Tuning a nanobody against the peptide transporter permease SapC

The surface this nanobody covered on SapC, a peptide transporter permease from Streptomyces, was mostly helical, with charged side chains set among nonpolar ones. All structures and outcomes here were computed rather than measured, and would need confirming by experiment.

Target sequence: MKTSKAILIATATVAVGILNAGRLQRGRTELAEKHHQETIELSREQHQQRLRLDTAALHQRLLAAIATDPEHCEIWNKGDITPEELANMVRVNRQISLNHLTFELGLTSPEKLLVQARSLMERPIVRDFWGKTRDFRSQESDGEATQTFIEILDREYAAAATEKPVVNTVA

Starting nanobody: QLQLVESGGGLVQAGGSMRLSCAASGSEIDIRQGWHRQAPGKQRELVAAIGVGRTNYDDSVKGRFTISRDNTKNTVYLQMNSLKVEDTAVYYCARKAITDKYVYYYWGQGTQVTVSS

Modelled complex:
Amino acid sequence: MKTSKAILIATATVAVGILNAGRLQRGRTELAEKHHQETIELSREQHQQRLRLDTAALHQRLLAAIATDPEHCEIWNKGDITPEELANMVRVNRQISLNHLTFELGLTSPEKLLVQARSLMERPIVRDFWGKTRDFRSQESDGEATQTFIEILDREYAAAATEKPVVNTVA
Amino acid sequence: QLQLVESGGGLVQAGGSMRLSCAASGSEIDIRQGWHRQAPGKQRELVAAIGVGRTNYDDSVKGRFTISRDNTKNTVYLQMNSLKVEDTAVYYCARKAITDKYVYYYWGQGTQVTVSS
């Protein structure tokens, strides 16, 4: 009885040690595979962000050319606004597009974007631009980040309209 | 922390009407509010959403359901008319909000709506 208990305890101790070693090796292999998959996904994400940045830079240069060159501006004018009004709308679009890109890249938090949006919507020309374009941007929206960006700007757009309504003054 | 409490569910005959309410308590910055539903054995689906100057409805409920908001009571409503047996589901209110530095989705506990034929 006493010898049998000692053998049983010693055997159980060795068996537990073997099972723990096998569990540790399997755990290390699974962790290595998980890290490899995470590295691949990070690399793909960084490549997509690089493509977005490069494309946005090209877009920014096009918008700047339109905004500063009357002949480029006229190509896009339907004839229902002045060239100056069109150039100003393009300049507002440049700023909003930059805010959108920095938000999509995670360079600005939702809280920081609220502050930026509030400042933007203080300007009547920005509110006019956003009011005219928000539905189109919503229909073109692709992905959660773009949808969240539009929703944050919409909130500050409405808040600015409530705080500072357009008042016709005869003075 | 935002807390959402639904009310107004229950049993109703087909063709009838029902109004769901979702009251919120706590402070946070809402950017979208809405209602979802989940029928037994099905995935949760959007029913209606309300944002700034726009509403969005699932095609199966357009013309029958109306989402509205009372900002003074911090409450969102879903008026459901011409109810069909297919509308039977657990209805959840939802809010998309900014809390600290993040966007969170907040859900109510759900309220059962049962439409009998």

Numbering runs sequentially along each chain, without an antibody scheme. In the starting model, the binder's CDR1 loop lay against target E151, I152 and R155, CDR2 reached R134 and D154, and CDR3 stretched from P110 to E144. Each variant was built from the baseline, the best design so far, and compared with it.

The first variant combined I to V at position 31, V to E at 52, R to E at 54 and I to Y at 98. It ranked far lower. No reliable pose emerged, so the cause was uncertain. Binder R54 had formed salt bridges with target D135 and D154, which new acids might repel, but two nonpolar contact residues also changed size.

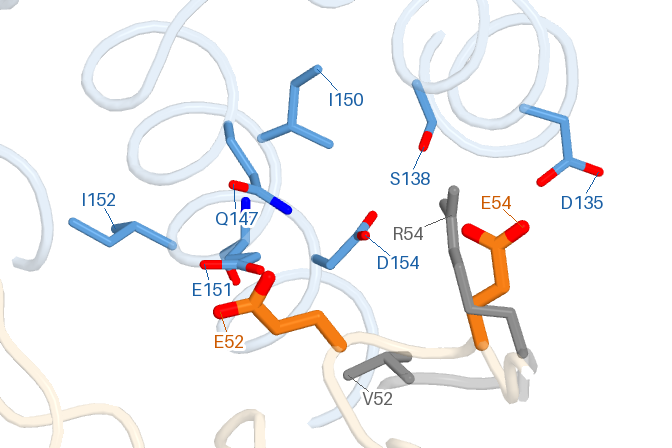
R to E at 54 and V to E at 52, overlaid on the baseline pose near target D135 and D154, with old side chains gray, new ones orange and target residues blue. Each close-up shows one of several predicted models, with close polar atoms joined by dashes; a bond that most other predictions lack is treated as absent in the text.

Next came D to E at position 30, I to L at 31 and K to N at 101, which the calculation favored. Positions 30 and 31 kept their contacts. Where K101 had only grazed the target, N101 hydrogen-bonded to S109 and E111. That made it the likeliest contributor, though all three mutations entered the baseline together.

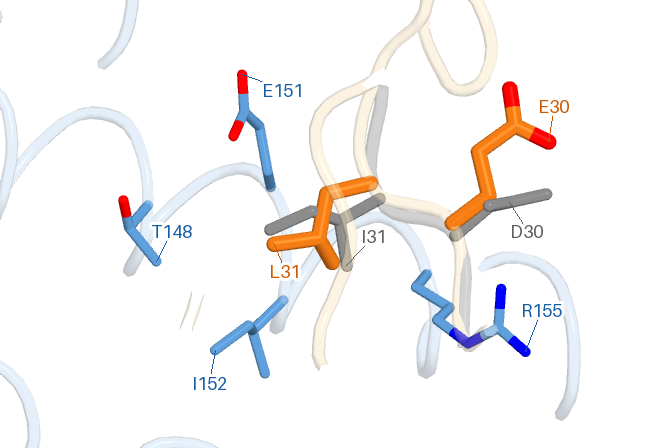
I to L at 31 and D to E at 30, beside target E151, I152 and R155.

Changing E to D at position 30, I to L at 98 and D to N at 100 lowered the ranking. Binder I98 had nestled against target P110, L114 and I152, whereas leucine reached only P110, and binder I29 lost L114 too. Isoleucine's shape probably suited this nonpolar patch better.

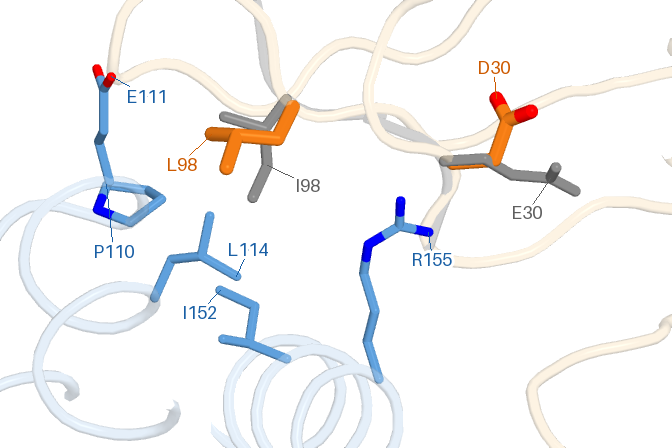
I to L at 98 and E to D at 30, with target P110, L114, I152 and R155.

A variant with L to Y at position 31, R to Y at 32, D to K at 100 and N to Y at 101 was strongly disfavored. It could not be placed reliably. Bulky rings may have disrupted the packing, salt bridge and hydrogen bonds that binder L31, R32 and N101 had supplied.

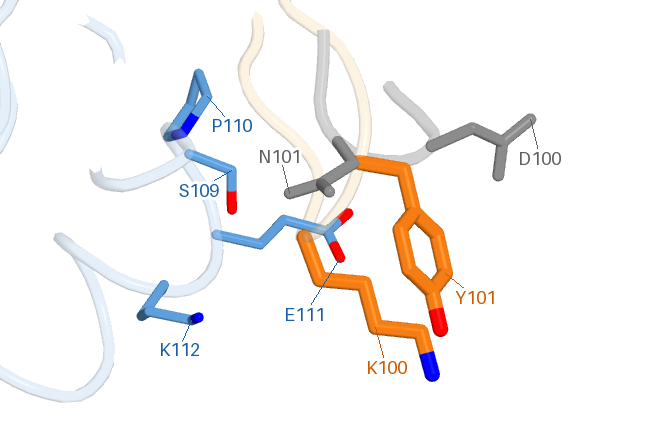
N to Y at 101 and D to K at 100, overlaid on the baseline pose near target S109 to K112.

On its own, R to A at position 32 ranked lower. Arginine had formed a salt bridge with target E151, which alanine scarcely reached, suggesting that a long, positive side chain was useful here.

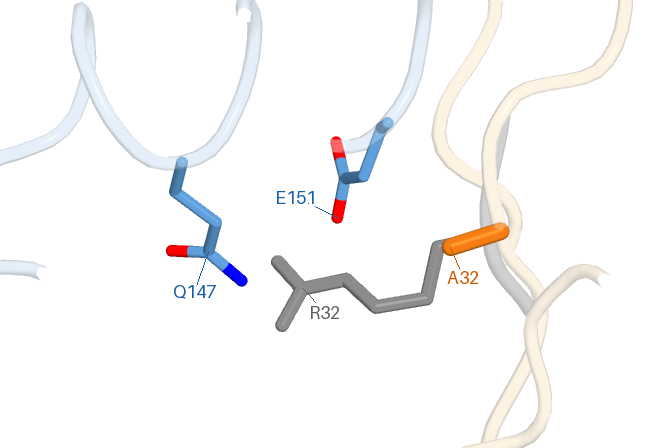
R to A at 32, near target Q147 and E151.

The calculation disfavored G to Q at position 53. Glycine had hardly met the target, while glutamine lay against R134, D154 and Y157. Binder V52 lost its backbone hydrogen bond to target R134, and packing a polar amide perhaps offered too little in return.

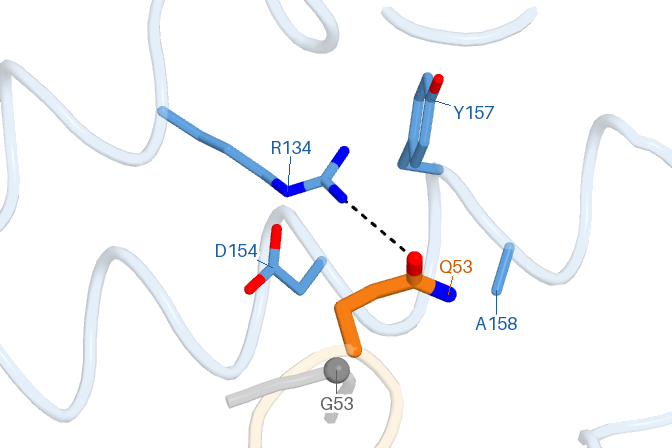
G to Q at 53, near target R134, D154 and Y157.

G to L at position 53 ranked higher and became the baseline. The same hydrogen bond disappeared, but leucine settled against target D154 and Y157. A nonpolar side chain costs less to remove from water than an amide, which may explain its advantage beside the tyrosine ring.

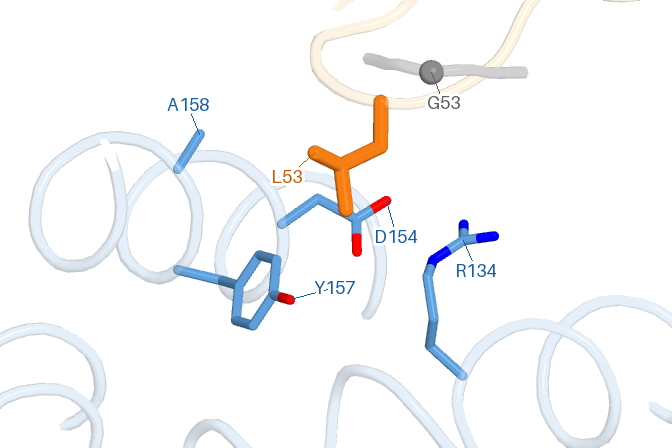
G to L at 53, near target R134, D154 and Y157.

Together, E to V at position 28, R to T at 54, and Y to R at both 102 and 104 were favored, and all were carried forward. Threonine gave up R54's salt bridge to target D135 but removed a positive charge beside target R134, which binder L53 now contacted. Relieved repulsion was a plausible cause, though not isolated. The other three positions made little or no contact.

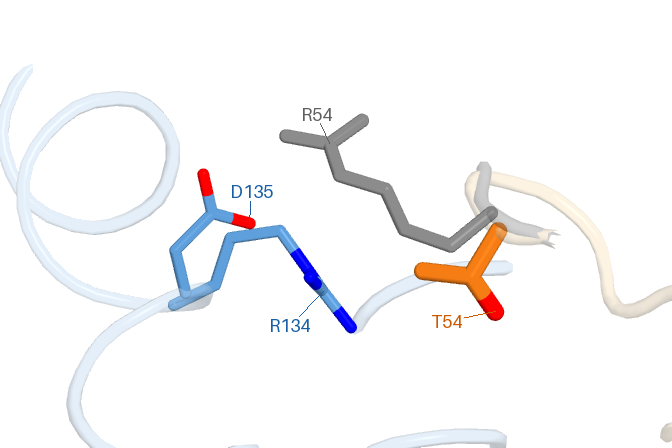
R to T at 54, beside target R134 and D135.

The ranking fell with V to H at position 52, L to K at 53 and R to F at 102. Positions 52 and 53 kept their target partners, and 102 lost only a glancing touch, so the contacts did not explain the drop. It was consistent with a nonpolar preference at 53.

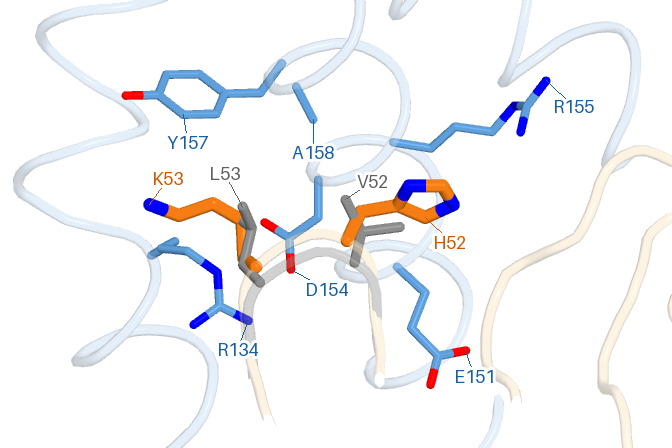
L to K at 53 and V to H at 52, with target R134, D154, R155 and Y157.

Combining L to I at position 31, R to K at 32, V to S at 52 and K to L at 96 ranked far lower. Binder K96 had made salt bridges to target E144 and E151 and a hydrogen bond to T148, none of which leucine could form. Position 32 also lost its bridge to E151, and binder Y105 its hydrogen bond to E144. Dismantling this polar network probably did much of the damage.

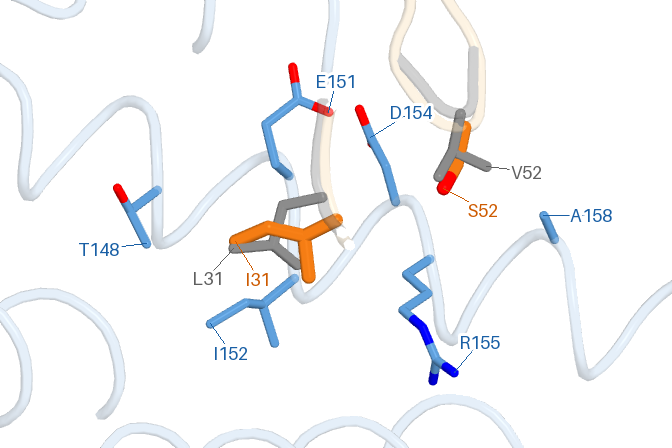
L to I at 31 and V to S at 52, near target E151, I152 and D154.

V to A at position 52 left the ranking about level, and valine stayed. Alanine still reached target D154 and R155, so valine's extra bulk seemed dispensable, although binder L31 slipped off target E151.

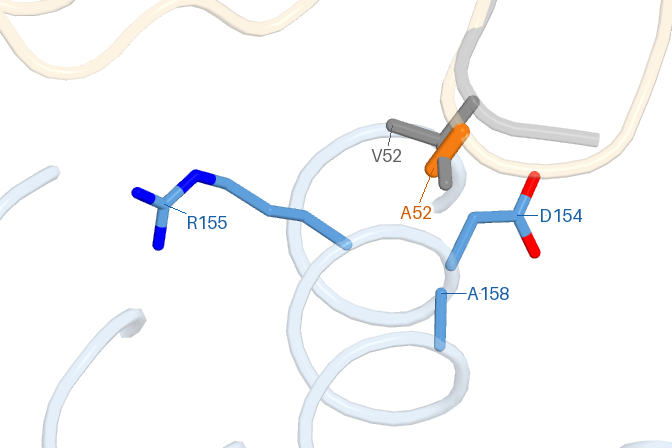
V to A at 52, beside target D154, R155 and A158.

Another variant carried L to Q at position 31, L to H at 53, I to F at 98 and N to Y at 101. It was heavily disfavored and gave no dependable pose. Three aliphatic packing residues and a hydrogen-bonding asparagine changed at once, so no single mutation could be blamed.

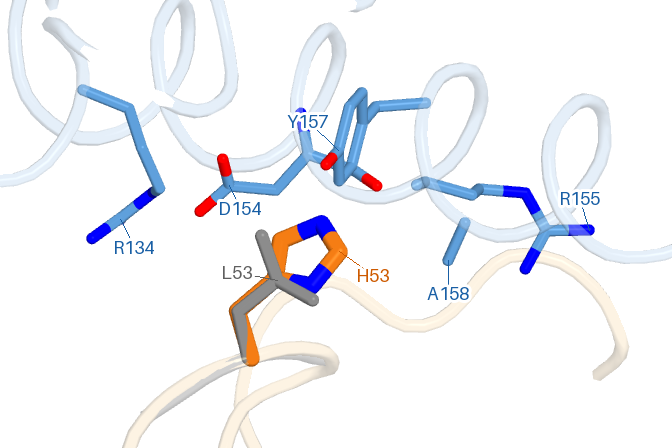
L to H at 53, overlaid on the baseline pose near target R134, D154 and Y157.

With V to A at position 52, T to R at 54 and N to K at 101, the result was roughly a tie, and the baseline stood. Binder R54 regained both its bridge to target D135 and its closeness to R134, effects that may have cancelled. K101 lost the hydrogen bond to target S109 but held E111 through its own backbone, suggesting that asparagine was not essential.

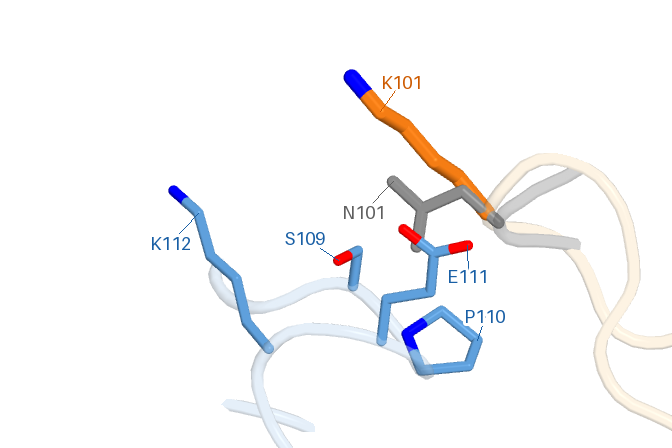
N to K at 101, alongside target S109 to K112.

L to D at position 31 sent the ranking far lower. Aspartate gained a salt bridge to target R155, but lost leucine's contact with I152 and put a negative charge beside E151. Binder I29 also lost target L114. The new bridge apparently could not offset the repulsion and lost packing.

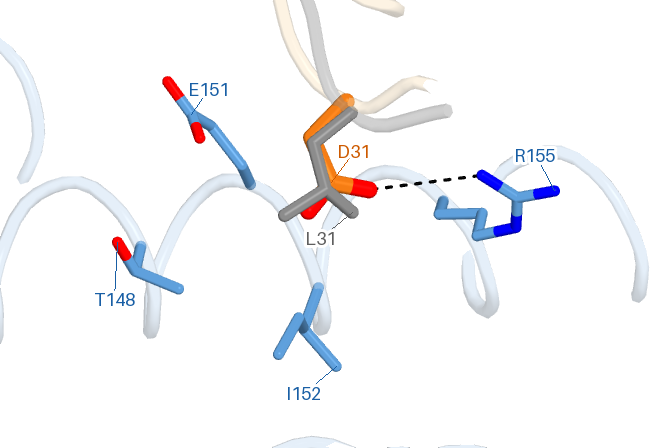
L to D at 31, among target E151, I152 and R155.

V to R at position 52 made little difference to the ranking and was not kept. Like valine, arginine rested on target D154 and R155, and its like charge near R155 carried no evident net cost.

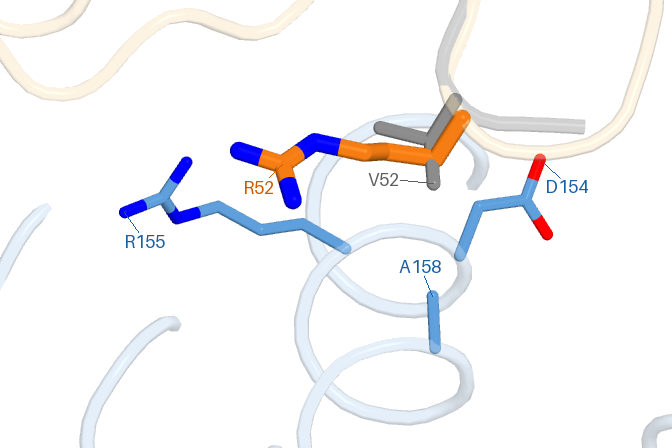
V to R at 52, beside target D154, R155 and A158.

The best design came from the eighth variant and carried V28, E30, L31, L53, T54, N101, R102 and R104. It ranked far higher than the start, with a confidently predicted interface.

Final nanobody: QLQLVESGGGLVQAGGSMRLSCAASGSVIELRQGWHRQAPGKQRELVAAIGVLTTNYDDSVKGRFTISRDNTKNTVYLQMNSLKVEDTAVYYCARKAITDNRVRYYWGQGTQVTVSS

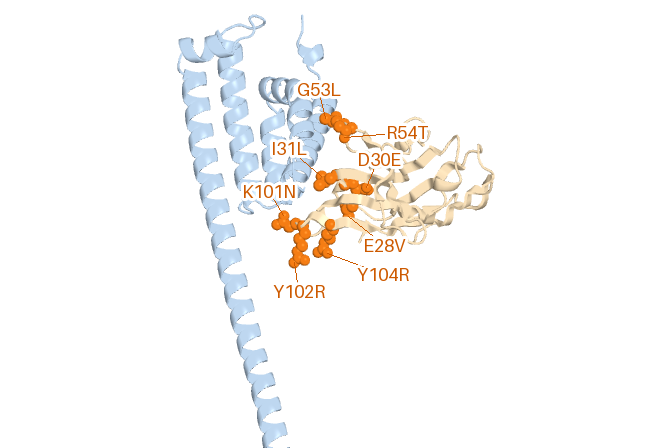
The final complex, with the target pale blue, the binder pale orange and side chains that differ from the start as orange spheres.

Overall, the predictions favored a binder that met target E144 and E151 with positive K96 and R32, supported by a hydrogen bond from Y105. Around them, they favored aliphatic side chains: binder I29, L31 and I98 over the patch formed by target P110, L114 and I152, and L53 against target Y157. Binder N101 added hydrogen bonds at target S109 and E111, small neutral T54 sat comfortably near target R134, and position 52 accepted valine, alanine or arginine.

The clearest things to avoid were aspartate at binder position 31, alanine at 32 and glutamine at 53. Replacing K96 or I98, or putting tyrosine at 101, was also disfavored, though only ever tested alongside other mutations.